Substitutions in a minibinder against a GAF domain-containing protein

The target was a GAF domain-containing protein with this sequence: MQKSFELHIKKVESLLRGDKKSALNSLVEYLRSNFRAYSWVGVYLLEGDTLVLNAWSGKKATEHTKIPIGMGLCGLAARTKQTVVVGDVSKDPRYLSCFPETKSEIVVPIIDSNGKVLGEIDIDSEELNAFDQSDKRFLEKVAEKLASFLSS

The starting minibinder had this sequence: GVEIKFSLEVYEFFESEAIRNYGDKLKNEMETDTVADLFFSLIYYLVTGDKSFITPRLMKAVEEILGKSEKELYEAARRLKKRVEEWLERQQ

In silico complex, binder last:
Amino acid sequence: MQKSFELHIKKVESLLRGDKKSALNSLVEYLRSNFRAYSWVGVYLLEGDTLVLNAWSGKKATEHTKIPIGMGLCGLAARTKQTVVVGDVSKDPRYLSCFPETKSEIVVPIIDSNGKVLGEIDIDSEELNAFDQSDKRFLEKVAEKLASFLSS
Amino acid sequence: GVEIKFSLEVYEFFESEAIRNYGDKLKNEMETDTVADLFFSLIYYLVTGDKSFITPRLMKAVEEILGKSEKELYEAARRLKKRVEEWLERQQ
Repeated sequence: MQKSFELHIKKVESLLRGDKKSALNSLVEYLRSNFRAYSWVGVYLLEGDTLVLNAWSGKKATEHTKIPIGMGLCGLAARTKQTVVVGDVSKDPRYLSCFPETKSEIVVPIIDSNGKVLGEIDIDSEELNAFDQSDKRFLEKVAEKLASFLSS
Repeated sequence: GVEIKFSLEVYEFFESEAIRNYGDKLKNEMETDTVADLFFSLIYYLVTGDKSFITPRLMKAVEEILGKSEKELYEAARRLKKRVEEWLERQQ
């Protein structure tokens, strides 16, 4: 458990180098490939008042490539500056219906050292309750590393 | 009128208005957020023509929470749109 966490974080650190677009694409691909429950992984970056999809990995492209920052679960994460975990999206009216197969979702805000929201990591799963406290801790650390990289 | 930018501050205004107008019907923070999300999405549609953020589940949930029809919710959204415009004018 702890060794797996440390190994994944070291891998993430190695991916967050060089060209930002390439690094984001490598990050989402790594997360999707190494965590069976992560059915779709995306990184949205904030441009003005809009979250703009910058990289993703999954079976299909989403139609929600630009989301006003106040919308849905992404908006909730942005305005609370807290990770949002939804164990069953069918019971949450705030879920934007990107994929009919999605059963659970986690949205992790990317926050810089000044507390400014830079964007969000958004992960959909085809499994109910796919994201537990260890996923949350891991993805929050990933977001922290991503914030440092985006600010460099 | 003023241009409505769909920022977090405008969302917070909608949330405050939902609590003020419907607080006796809201059981928890999820219901409050659900109502605010619908009004944000309805006004976004009225301003931009984009209705992709008005999902059937969101509409049905708010109809049940507030005991209002879709038509009544659109009427309430138009009134709220005017109120947010007035609020934004006072910020200038």

All structures and outcomes here were computed rather than measured, so real binding may differ.

We begin with Tyr11→Leu, in the binder's first helix. The tyrosine lay against the target's Gly70 and Arg79 and hydrogen bonded to that arginine. Due to this substitution, the predicted interaction was undermined, and the starting design remained the reference, meaning the best design so far. Leucine reached target Ile69 and Gly70 but left Arg79. Other contacts shifted too, but the likely cost was the loss of a broad ring against the arginine.

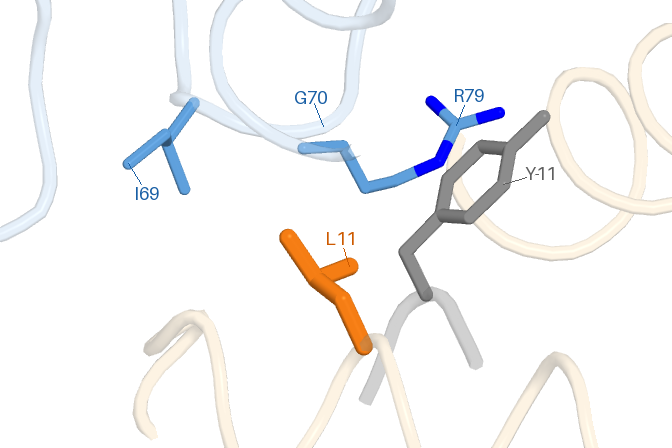
Tyr11→Leu, with the old side chain in gray, the new one in orange, and target Ile69, Gly70 and Arg79 in blue. In every panel, a dashed line is a polar contact in that particular model; the text goes by what most predictions agree on, which may be fewer bonds.

Next came Phe53→Ile, in a binder loop, where the ring touched target His64, Ile67, Pro68, Met71 and Leu96. Against the reference, this variant roughly tied on predicted affinity and was not kept. Isoleucine held only Pro68 and Met71, while binder Asp37 gained contacts with target Met71 and Gly72. A fairly large hydrophobic side chain apparently sufficed, perhaps helped by those adjustments.

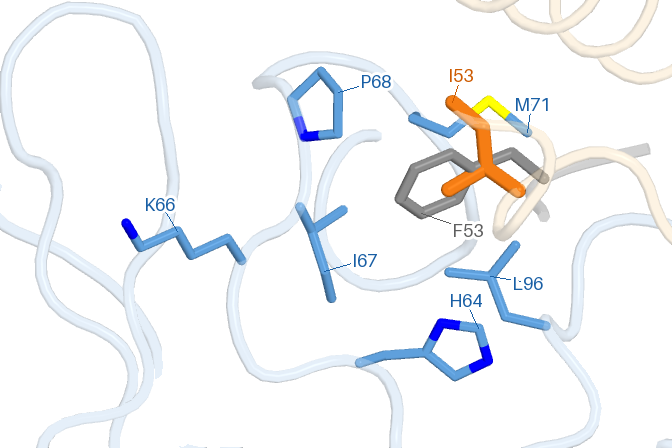
Phe53→Ile beside target His64, Ile67, Pro68, Met71 and Leu96.

Phe53→Glu replaced the same ring, on the same patch, with an acid. In the prediction, this change seemed to hurt badly. Glutamate hydrogen bonded to target His64 and touched Met71 and Leu96, but lost Ile67 and Pro68. The new bond probably could not repay the cost of pulling a charge out of water onto a largely hydrophobic surface.

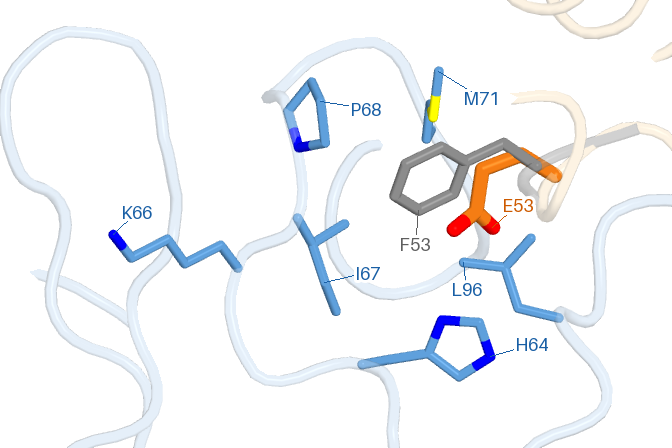
Phe53→Glu with target His64, Ile67, Pro68, Met71 and Leu96.

In the binder's second helix, Tyr44→Phe removed the hydroxyl from a ring resting on target Pro68 and Met71. With phenylalanine swapped in, the design was expected to bind much like the reference, which stayed in place. Both contacts survived, suggesting that the hydroxyl contributed little.

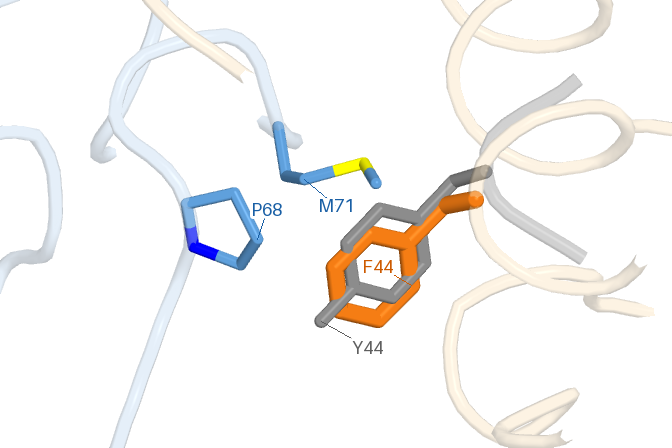
Tyr44→Phe next to target Pro68 and Met71.

Met30→Tyr, also in the second helix, changed a residue that only grazed the target loop from Lys91 to Arg94. With this substitution, the modelled interaction was weakened. Tyrosine settled against target Pro93 and Arg94, but binder Asp33 lost its salt bridge to Arg94. The added packing may have come at the price of a more valuable charge pair.

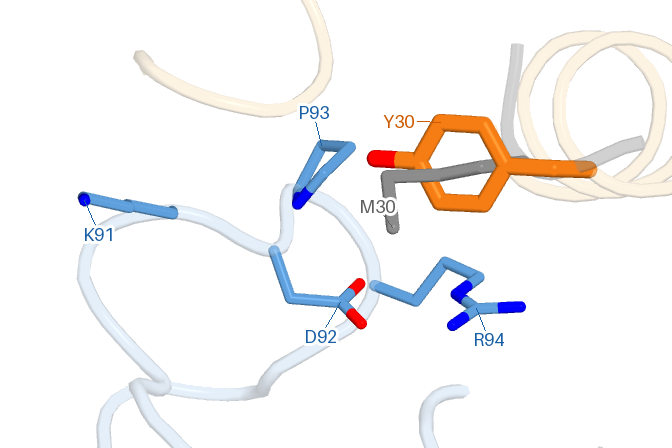
Met30→Tyr near target Lys91, Asp92, Pro93 and Arg94.

The next trial, Phe40→Arg, replaced a second-helix ring that covered target Gly70 and Met71. Against the reference, this variant lost heavily on predicted affinity. The complex could not be modelled reliably, so there were no new contacts to interpret. Plausibly, a flexible, charged side chain was a poor replacement for a flat, nonpolar face on that loop.

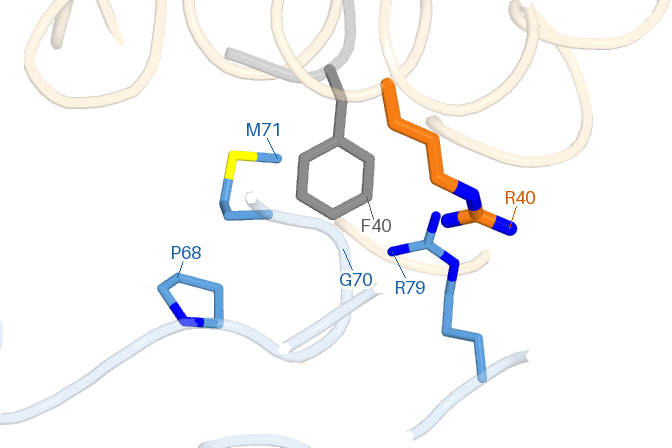
Phe40→Arg with target Pro68, Gly70, Met71 and Arg79.

One position along, Ser41→Trp put the largest side chain where a small serine had touched target Met71. This change seemed to do great harm to predicted binding. Tryptophan reached target Pro68, Met71 and Leu96, while binder Tyr44 lost its contact with Met71. The bulky ring may have crowded an already occupied patch, so touching more residues did not mean fitting better.

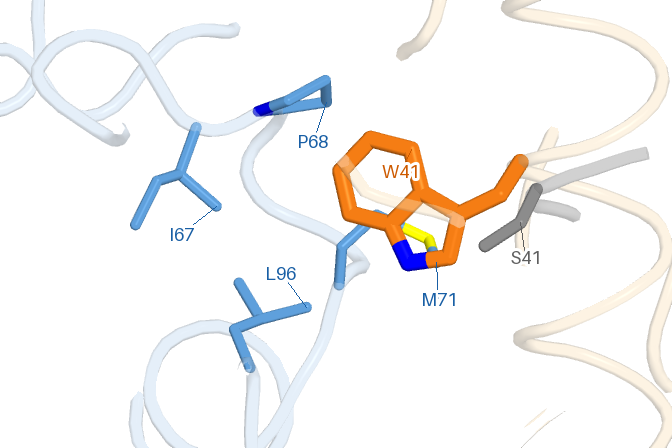
Ser41→Trp among target Ile67, Pro68, Met71 and Leu96.

Back in the first helix, Tyr11→Phe took the hydroxyl off the ring that met target Gly70 and hydrogen bonded to Arg79. With phenylalanine swapped in, the design ended up a stronger predicted binder and became the reference. The ring still lay against Gly70 and Arg79, without the hydrogen bond. Nearby, binder Ser7 gained contact with target Asp49, and the backbone of binder Leu8 hydrogen bonded to it. Taken with the leucine result, this suggested that the ring mattered, and that shedding the hydroxyl let the helix settle more favorably.

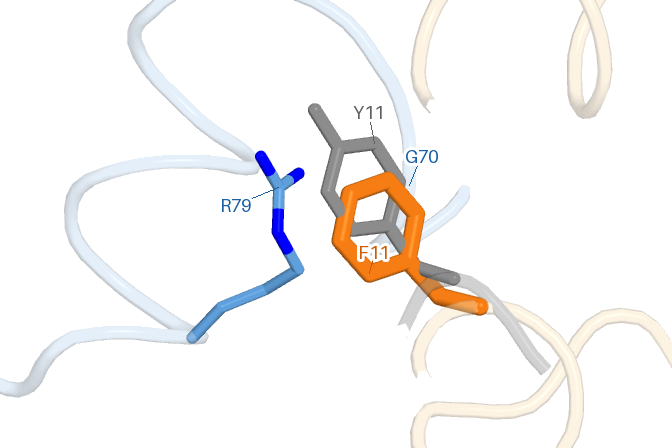
Tyr11→Phe beside target Gly70 and Arg79.

With Phe11 carried forward, Asp33→Glu lengthened a second-helix acid that now formed salt bridges with target Arg79 and Arg94. Due to this substitution, the predicted interaction was severely undermined. Glutamate kept the bridge to Arg94 and touched target Leu76, but lost Arg79. The charge was unchanged, so the extra carbon probably moved it out of position for pairing with both arginines.

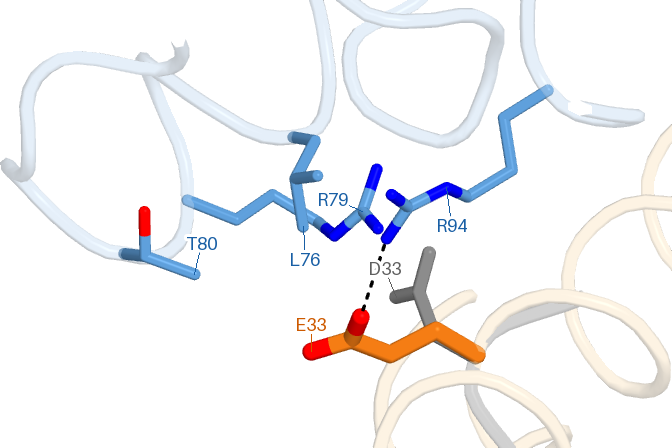
Asp33→Glu with target Leu76, Arg79, Thr80 and Arg94.

Tyr44→Met then exchanged the binder ring on target Pro68 and Met71 for a flexible chain. Against the reference, the variant fell far behind on computed affinity, and no trustworthy arrangement of the complex emerged. Since phenylalanine had been tolerated here, the position probably needed an aromatic face, a common partner for proline, and hydrophobicity alone was not enough.

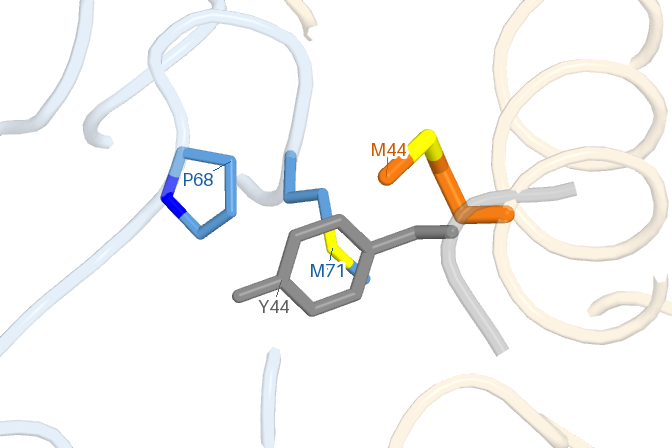
Tyr44→Met with target Pro68 and Met71.

Asp33→His returned to the binder acid that bridged target Arg79 and Arg94. In the model, the change seemed to hurt a great deal. Histidine touched target Leu76 and hydrogen bonded to Arg94, but both salt bridges were gone. Together with the glutamate result, this pointed to a need for both negative charge and short reach.

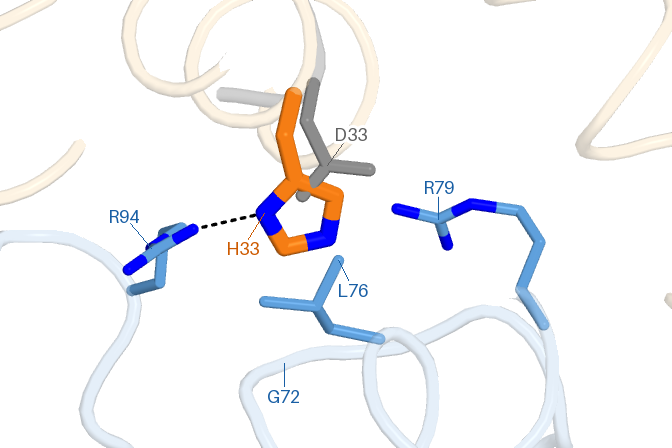
Asp33→His near target Gly72, Leu76, Arg79 and Arg94.

Phe53→Val shrank the binder loop residue, which in this reference touched target Ile67, Pro68, Met71 and Leu96. With valine swapped in, the design ended up a weaker predicted binder. Only the Met71 contact remained. Isoleucine, one carbon larger, had also reached Pro68 in the earlier background, so valine was probably just too small for this patch.

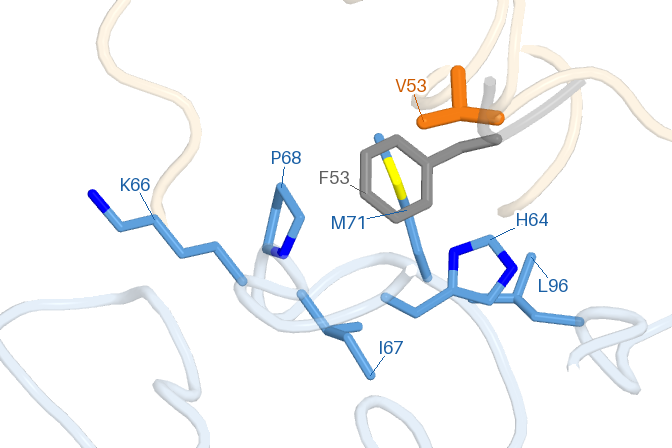
Phe53→Val beside target Ile67, Pro68, Met71 and Leu96.

Now consider Asp37→Gln, in the second helix. The aspartate touched target Met71 and hydrogen bonded to the backbone of Gly72. Due to this substitution, the predicted interaction was reinforced, and Gln37 joined Phe11 in the reference. Glutamine kept that hydrogen bond and fitted against target Gly70, Met71, Gly72 and Arg94. The longer, neutral side chain likely filled the space along the loop while still satisfying its backbone.

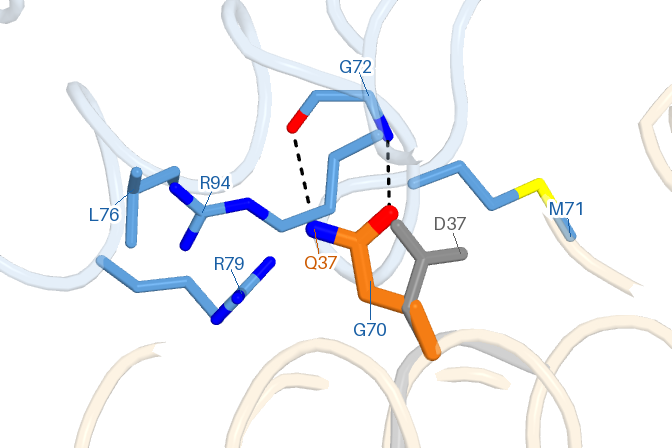
Asp37→Gln with target Gly70, Met71, Gly72 and Arg94.

In the binder's third helix, Ala61→Val enlarged a side chain that rested on target Pro93. Against the new reference, the variant came out about level on predicted affinity and was set aside. Valine touched the same proline, and binder Arg57 moved its hydrogen bond from the backbone of target Val89 to that of Ser90. There seemed to be room for the added bulk, but little to gain from it.

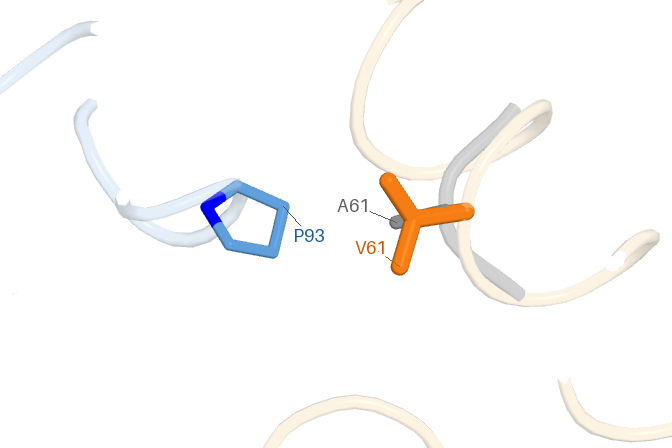
Ala61→Val next to target Pro93.

Leu58→Ile, in the same helix, altered a residue that by now only brushed target Pro93. The change seemed to do next to nothing for predicted binding and was not adopted. Isoleucine made similarly faint contact, so the branching of this side chain probably mattered little.

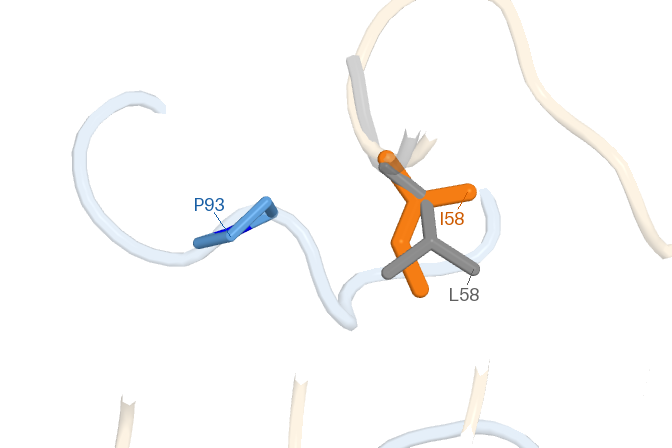
Leu58→Ile near target Pro93.

Phe40→Leu offered a smaller hydrophobic group in place of the binder ring on target Gly70 and Met71. With leucine swapped in, the design was expected to bind more weakly. Leucine touched the same residues, although the backbone hydrogen bond from binder Leu8 to target Asp49 was lost. The local contacts did not explain the result; perhaps a flat ring covered the loop more closely.

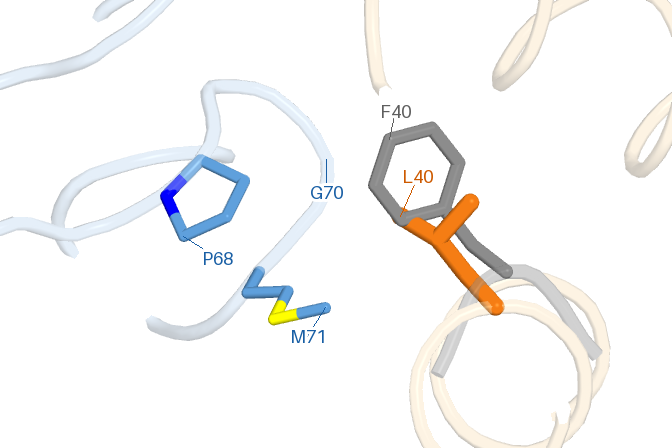
Phe40→Leu beside target Pro68, Gly70 and Met71.

Gln37→Thr shortened the binder side chain that lay along target Gly70, Met71, Gly72 and Arg94 and bonded to the Gly72 backbone. Owing to this substitution, the computed interaction was undermined, so glutamine stayed. Threonine touched only Arg94. It was presumably too short to make the hydrogen bond that both aspartate and glutamine had made.

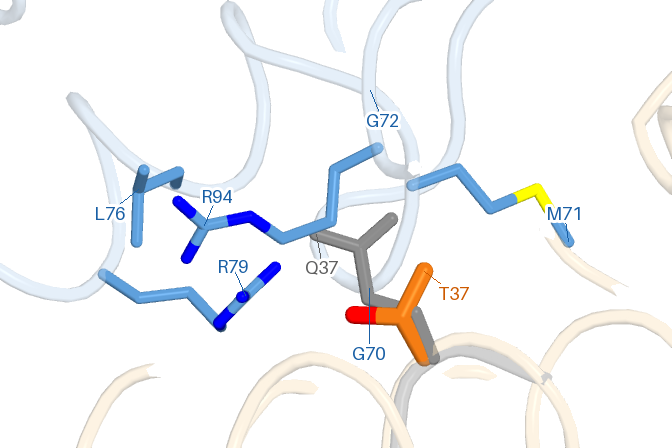
Gln37→Thr with target Gly70, Met71, Gly72 and Arg94.

Leu8→Tyr changed a first-helix residue that leaned on target Arg79 and hydrogen bonded through its own backbone to target Asp49. Against the reference, the variant about tied on predicted affinity, and leucine was retained. Tyrosine kept both interactions, reached target Ile69 and hydrogen bonded to the backbone of target Ala78. The contacts did not reveal why these additions brought no clear benefit.

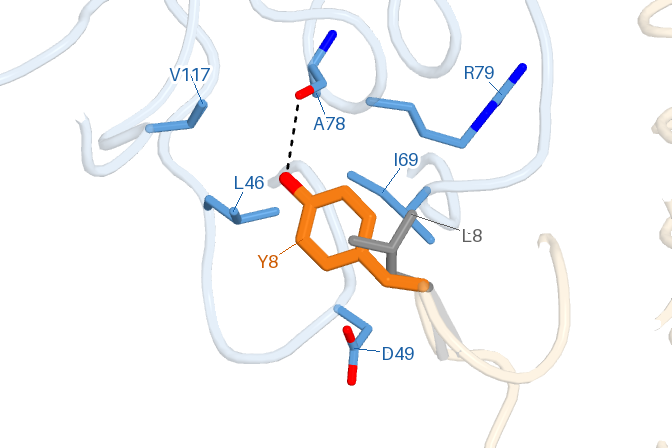
Leu8→Tyr among target Asp49, Ile69, Ala78 and Arg79.

The best design overall therefore carried Tyr11→Phe and Asp37→Gln. It was predicted to bind far better than the starting design, with a confidently modelled interface, and its sequence was: GVEIKFSLEVFEFFESEAIRNYGDKLKNEMETDTVAQLFFSLIYYLVTGDKSFITPRLMKAVEEILGKSEKELYEAARRLKKRVEEWLERQQ

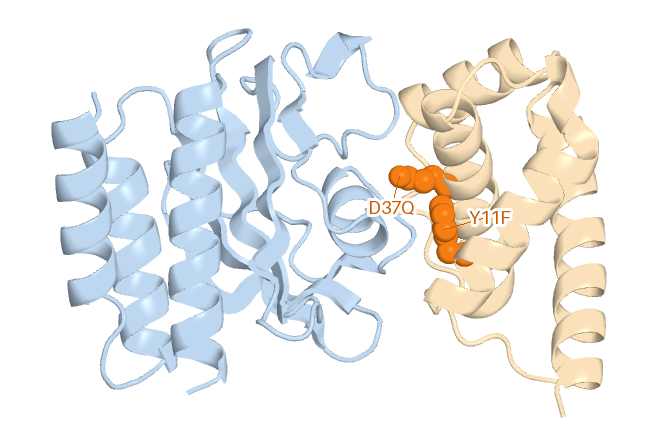
The whole final complex, with the target in pale blue, the binder in pale orange, and the side chains from Tyr11→Phe and Asp37→Gln as orange spheres.

So what did this target want from a binder? The predictions favored hydrophobic cover over the target stretch from Ile67 to Met71, supplied by binder Phe40, an aromatic ring at position 44 and a large nonpolar residue at position 53, either phenylalanine or isoleucine. They favored phenylalanine at binder position 11, against target Gly70 and Arg79. Among the polar residues, length appeared to matter: the short binder Asp33 paired with target Arg79 and Arg94, while the longer Gln37 followed the target loop and bonded to its backbone at Gly72. Binder positions 8, 58 and 61 each tolerated the one alternative tried.

The predictions argued against charge at binder positions 40 and 53, against giving up the rings at 11, 40 and 44, and against side chains as short as threonine at 37 or valine at 53. They also disfavored bulky rings at 30 and 41, where new contacts came with the loss of those made by neighboring binder residues.